# Side-chain substitutions in a minibinder against arsenate reductase

The target is arsenate reductase from Cysteiniphilum, or possibly one domain of it.

Target sequence: MYRLYHNPRCSKSRAAFEFLTQNNYDVEVIEYLNTPLSQADILRISEKLTVAKHMLIRSGDDDFKALNINDVEKLSDSEIAEILVKTPKLMQRPILETTAKAAIARPLEDMIAILE

Starting minibinder sequence: SEELRRYARFLARKARREGDYRALIRYTRELRIAFRRAGVSPRERKELLRAFLEEYRRMRPSEEGDD

This is the structural model for those sequences.
């Protein structure tokens, strides 16, 4: 079972969705802005990433900049999860989660690399 | 097989030259059909996909940026 953390207004999120459906993957689509993720969900995703955990945060967003965090790279997993639970729009998308791995599909081939 | 590896790299080059994500969708589908027809093992399937992605990434002619 795959999970796609999806924002339909995001073109890269739509591309990931199109890839998965046209290649007949069985995926649960989670619109995380409408159905907020728990801290446990975010920590689980973070543990499955092969890239730096802070990449989960859209650090260029004005709402993130307003937090006045000087070095996003030094945030702990718990701090990242706390930010994303409080402000879901700051989560990077799309994210594919498999049983063992997760990837941010930016670029799309990073998602392809973890598919079976 | 070496033939399938060459084919994987061929499809990756086609995907890159067409230059949009729909080409990735199409040629990944073609590759997966070839895996099924050839009956490749899960290990060989993983190796062939890696060869595809390595070739696709190698041919990145410009820094289009990840959005």
């Amino acid at each position: 079972m795959y999970r796609l953390y999806h924002n339909p207004r995001c073109s890269k999120s739509r591309a990931a969705f199109e890839f998965l459906t046209q290649n007949n993957y069985d995926v649960e689509v989670i619109e995380y802005l409408n159905t907020p993720l728990s801290q446990a969900d975010i920590l689980r995703i973070s543990e499955k990433l092969t890239v730096a955990k802070h990449m989960l945060i859209r650090s260029g967003d004005d709402d993130f900049k307003a937090l006045n965090i000087n070095d996003v790279e030094k945030l702990s997993d718990s701090e990242i999860a706390e930010i994303l639970v409080k402000t879901p729009k700051l989560m990077q998308r799309p994210i594919l989660e498999t049983t063992a791995k997760a990837a941010i599909a930016r670029p799309l081939e990073d998602m392809i690399a973890i598919l079976e | 097989s070496e033939e399938l590896r060459r084919y994987a790299r061929f499809l990756a080059r086609k995907a890159r030259r067409e230059g949009d994500y729909r080409a990735l969708i199409r040629y990944t589908r073609e590759l997966r059909i070839a895996f099924r027809r050839a009956g490749v093992s899960p290990r060989e399937r993983k190796e062939l996909l890696r060869a595809f992605l390595e070739e696709y990434r190698r041919m990145r002619p410009s820094e289009e940026g990840d959005d």

All structures and binding changes described here are predictions of a computational model, not experimental observations.

## Helix 2 facing target F19 and E18

The first mutant, T28V in the binder's second helix, ranked far higher than the starting design. Both threonine and valine rested against target F19. Elsewhere, binder R16 gained a salt bridge to target E109, while binder L24 and L49 came into contact with target E109 and E116, respectively. Valine has nearly the shape of threonine, with a methyl in place of the hydroxyl, so it probably suited the nonpolar ring better without needing more room. This mutant became the current lead.

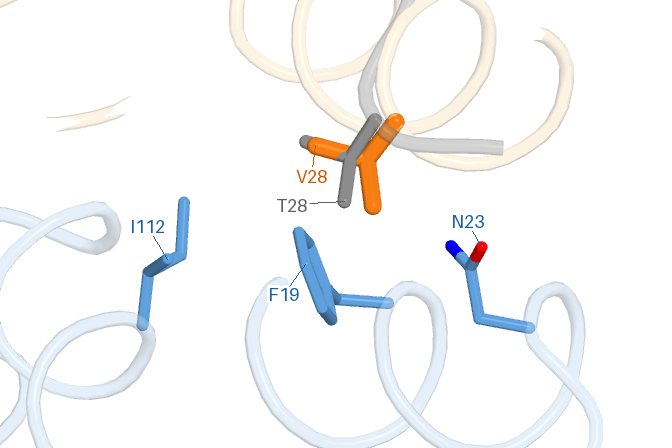
T28V near target F19, N23 and I112, with the old side chain in gray, the new one in orange and target residues in blue. Throughout, dashed lines are the polar contacts of just the one model drawn; some don't hold up in repeat predictions, and the text doesn't count them.

Y21L, in the same helix, was predicted to impair binding severely. The tyrosine had lain against target A15, E18 and L108 and hydrogen-bonded to E18, whereas leucine reached only A15. Binder I25 and R29 also lost their hydrogen bonds to target N23 and Q22. Leucine is hydrophobic, but it apparently could not replace a long ring with a polar tip, and it was not kept.

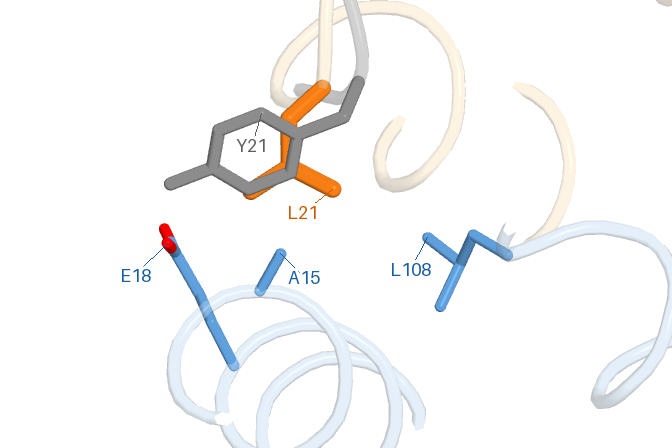
Y21L beside target A15, E18 and L108.

## Helix 3 and the target's C-terminal stretch

R50F, in the binder's third helix, came out far behind the current lead in the prediction. The arginine had sat near target K101, a like charge, but it had also hydrogen-bonded to the backbone of target A113. Phenylalanine only grazed A113, and the contact between binder K46 and target E116 was among those that disappeared. Losing a polar anchor may have cost more than removing the repulsion saved, so arginine stayed.

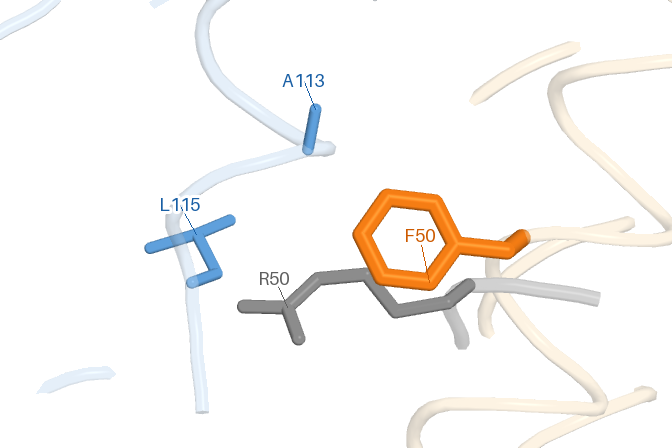
R50F with target A113 and L115.

Y56I was computed to be strongly unfavorable as well. Isoleucine still touched target E109, as tyrosine had, but the binder shifted on the target. Binder R16 lost its salt bridge to E109, binder Y21 left target L108, and binder R32 lost its hydrogen bond to target Y25. A short, branched, wholly nonpolar side chain was probably a poor neighbor for the glutamate, and the substitution was dropped.

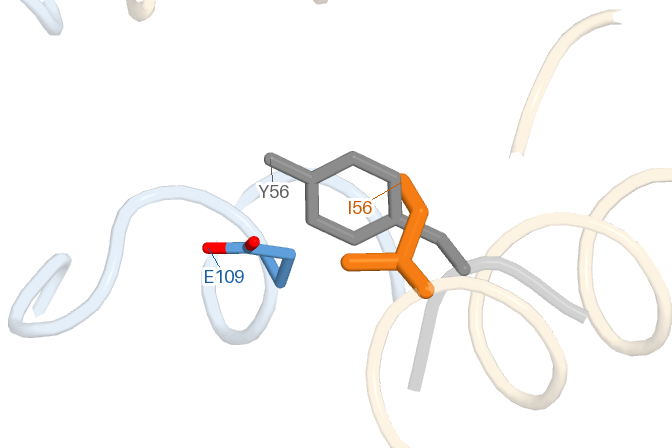
Y56I next to target E109.

K46Q ranked higher than the current lead. Glutamine lay against target E116 just as lysine had, and the salt bridge from binder R16 to target E109 was lost, so the contacts did not explain the gain. The lysine had formed no salt bridge with E116, which may be why its charge was dispensable. The current lead was now T28V/K46Q.

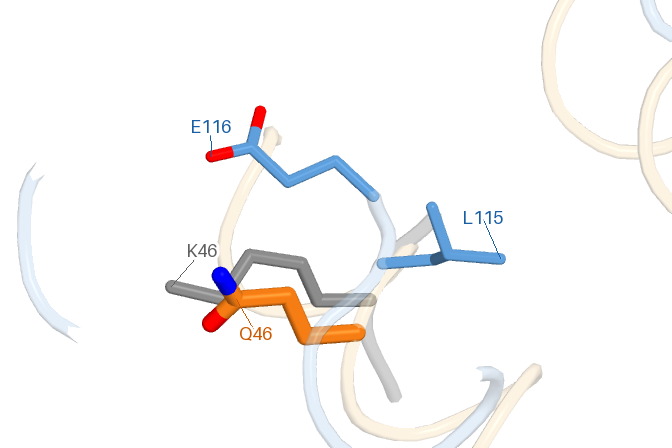
K46Q near target L115 and E116.

## Helix 2 along target A15 to N23

Y21L, tried again on this new background, ranked far lower. Once more leucine kept only target A15, giving up L108 and both the packing and the hydrogen bond with E18. Binder L24 also lost touch with target L108 and E109, and binder L49 with target I112. The repeated result suggested that the tyrosine helped seat its neighbors, and it was retained.

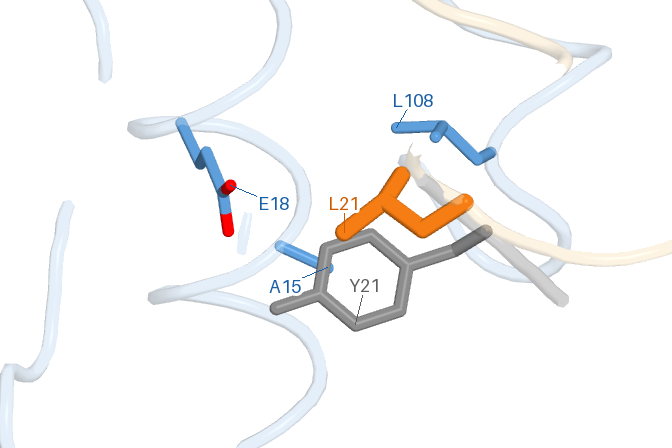
Y21L in the K46Q background, with target A15, E18 and L108.

The binder substitution I25V was predicted to impair binding. Valine preserved the contacts with target F19 and Q22 and the backbone hydrogen bond to target N23, but no longer reached E18. Binder L24, Q46 and L49 each lost a contact too. Isoleucine is only one carbon larger, yet that extra reach seemed to matter here, and the current lead kept it.

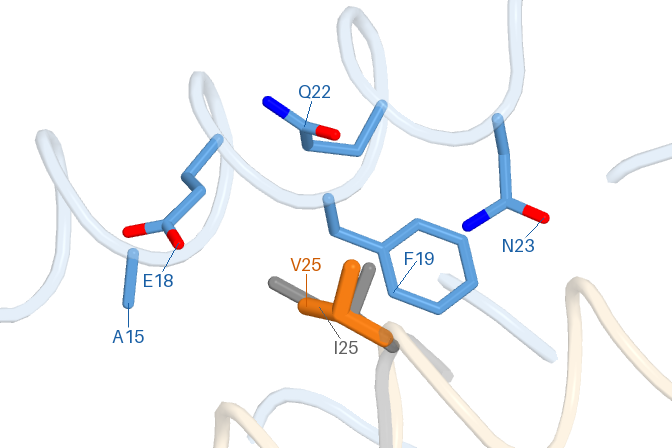
I25V among target A15, E18, F19, Q22 and N23.

## The patch around target E109

L53V, in helix 3, came out ahead in the prediction. Valine touched the same target residues as leucine: E109, I112 and A113. Around it, binder V28 gained contact with I112 and binder R45 with target E116, while binder L24 left E109 and binder F52 left I112. The smaller side chain may have let the helices settle more comfortably around I112. The substitution was carried forward, making T28V/K46Q/L53V the current lead.

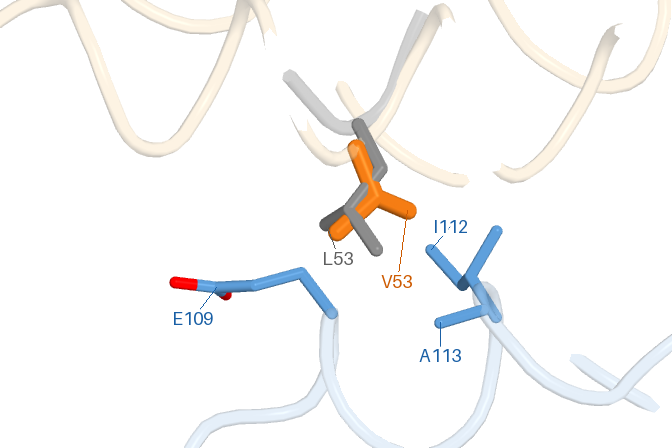
L53V against target E109, I112 and A113.

R16N, in the binder's first helix, left the ranking essentially unchanged. By this stage the arginine only brushed target E109, and asparagine made no consistent contact with the target. Binder R50 gained packing against target A113, without evident benefit. Position 16 seemed peripheral in this background, and the current lead stayed as it was.

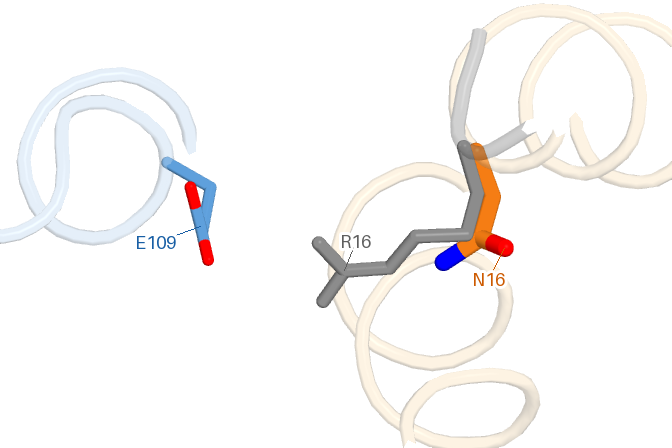
R16N and target E109.

V53E was computed to be highly unfavorable. Glutamate kept valine's contacts and added a hydrogen bond to the backbone of target A113, but it brought a negative charge close to target D110. The contacts from binder V28 to target I112 and binder R45 to target E116 were lost. Although binder R16 regained its salt bridge, this evidently did not compensate. Charge repulsion and the cost of partly burying a carboxylate were the likely problems, and valine remained.

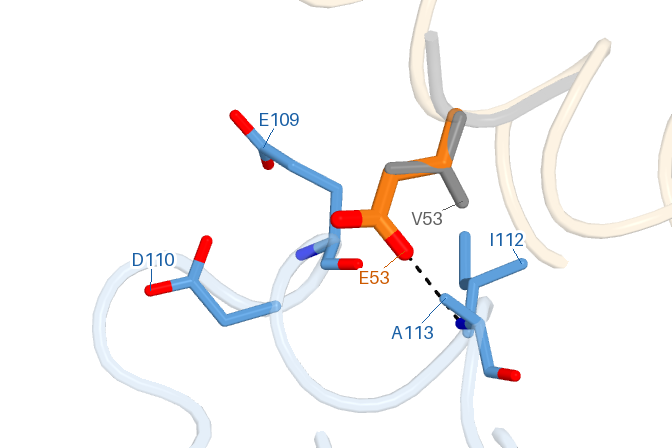
V53E with target E109, D110, I112 and A113.

## The polar edge at target N23 and Y25

R29H, in helix 2, came out about level with the current lead. Arginine and histidine both made a hydrogen bond with target N23 that involved the backbone. Such a bond can be indifferent to the binder's side chain, which may explain the tolerance. With no gain predicted, histidine was not adopted.

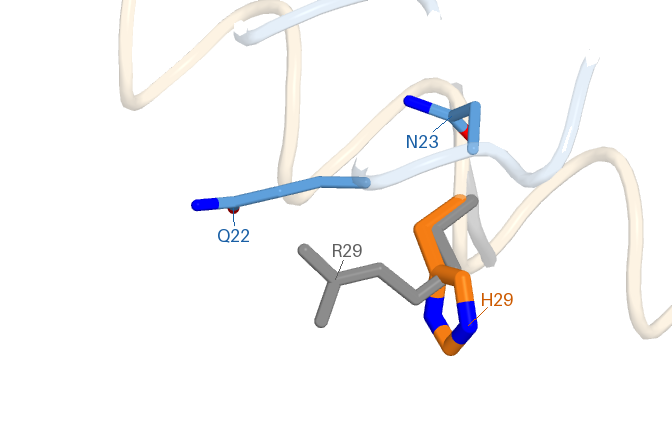
R29H near target Q22 and N23.

One turn along the helix, R32V ranked far lower. The arginine had hydrogen-bonded to the backbone of target N23 and to target Y25, and had also lain against that tyrosine. Valine made only glancing contact with either, and binder I25 lost its backbone hydrogen bond to N23. Too short to span the gap and lacking a side-chain donor, valine probably left this edge unanchored. It was discarded.

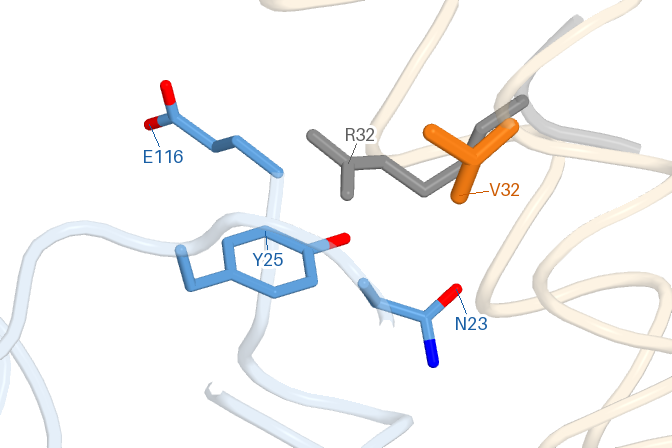
R32V with target N23, Y25 and E116.

R32K was computed to be roughly neutral. Lysine reproduced the hydrogen bonds to target N23 and Y25 and the packing against Y25, although binder R45 lost contact with target E116. Taken with the valine result, this suggested that the position needed a long side chain ending in a hydrogen-bond donor, rather than arginine in particular. The current lead kept R32.

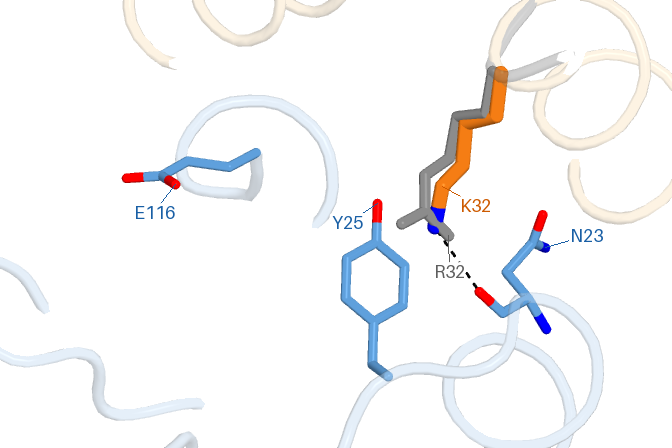
R32K with target N23, Y25 and E116.

## Side chains facing target E109, F19 and I112

Y56K ranked about the same as the current lead. Lysine maintained the packing against target E109 and added a salt bridge to it, while binder L24 and R50 picked up contacts with target E109 and A113, respectively. Exposed salt bridges often yield little, because both charges must shed some water. Tyrosine and lysine share a reach and a polar tip that isoleucine lacks, which could account for the results with all three. Tyrosine was left in place.

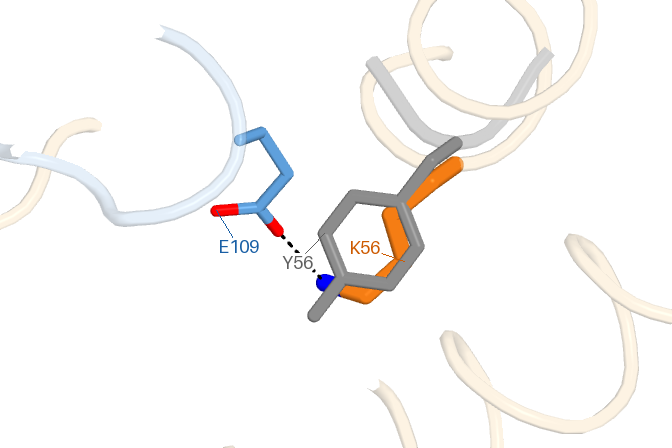
Y56K next to target E109.

V28H was predicted to be very damaging to binding. Valine had nestled against target F19 and I112, but with histidine the model could not place the binder with confidence, so no new contacts could be read. A larger, polar ring plausibly fitted badly in a site where valine had already outranked the more polar threonine. The substitution was rejected.

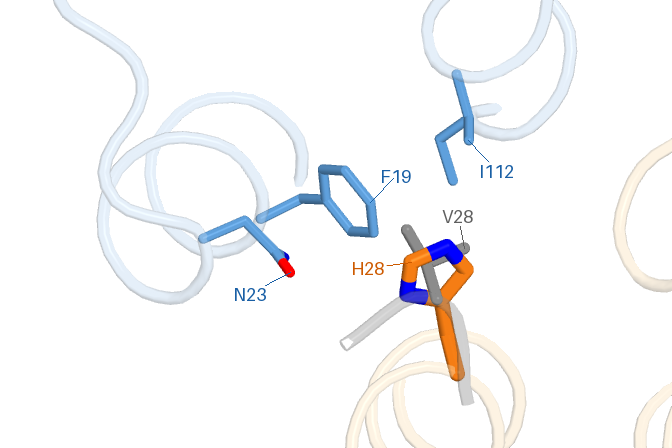
V28H near target F19, N23 and I112.

V53F fell far behind in the prediction. Valine had fitted against target E109, I112 and A113, whereas the phenylalanine mutant gave no reliable binding arrangement. Crowding was a reasonable inference, since valine had outranked leucine and phenylalanine is bulkier still. Valine was kept.

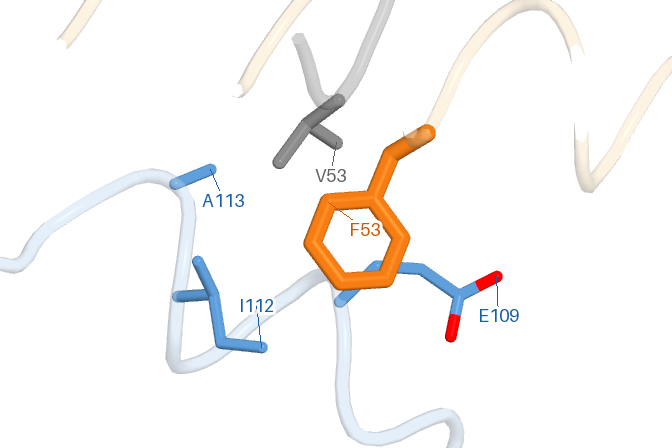
V53F near target E109, I112 and A113.

## The interface as a whole

The best design overall was T28V/K46Q/L53V, which ranked far higher than the starting minibinder and had a confidently predicted interface.

Final sequence: SEELRRYARFLARKARREGDYRALIRYVRELRIAFRRAGVSPRERQELLRAFVEEYRRMRPSEEGDD

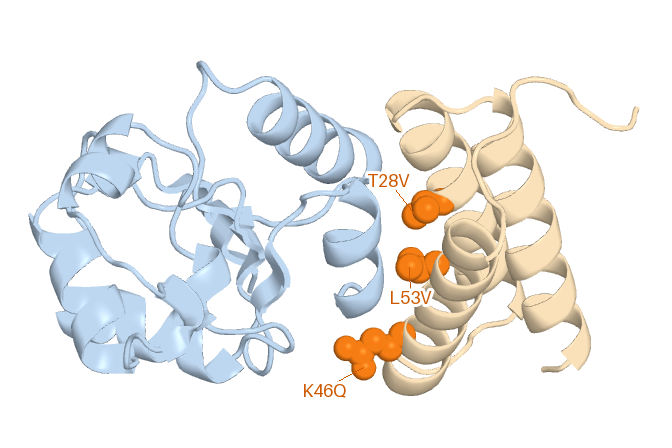
The final complex, with the target in pale blue, the binder in pale orange and the side chains that differ from the start as orange spheres.

The predictions favored small, nonpolar side chains at the center of the interface, with valine at binder position 28 against target F19 and I112, and valine at 53 against target E109, I112 and A113. Nearby, they favored greater reach: tyrosine at 21 to span target A15, E18 and L108, and isoleucine at 25 to cover target E18, F19 and Q22.

Around the edge, the model preferred long side chains with polar ends. These were arginine or lysine at binder position 32, arginine at 50, and tyrosine or lysine at 56, with glutamine ahead of lysine at 46. Positions 16 and 29 tolerated the substitutions tried. The salt bridges from binder R22 to target E18 and from binder R57 to target D110 were present at both start and finish, but were never tested.

The changes to avoid, according to the predictions, were bulky rings at binder positions 28 and 53, a negative charge at 53 beside target D110, shorter side chains at 21 and 25, and purely nonpolar replacements at 32, 50 and 56.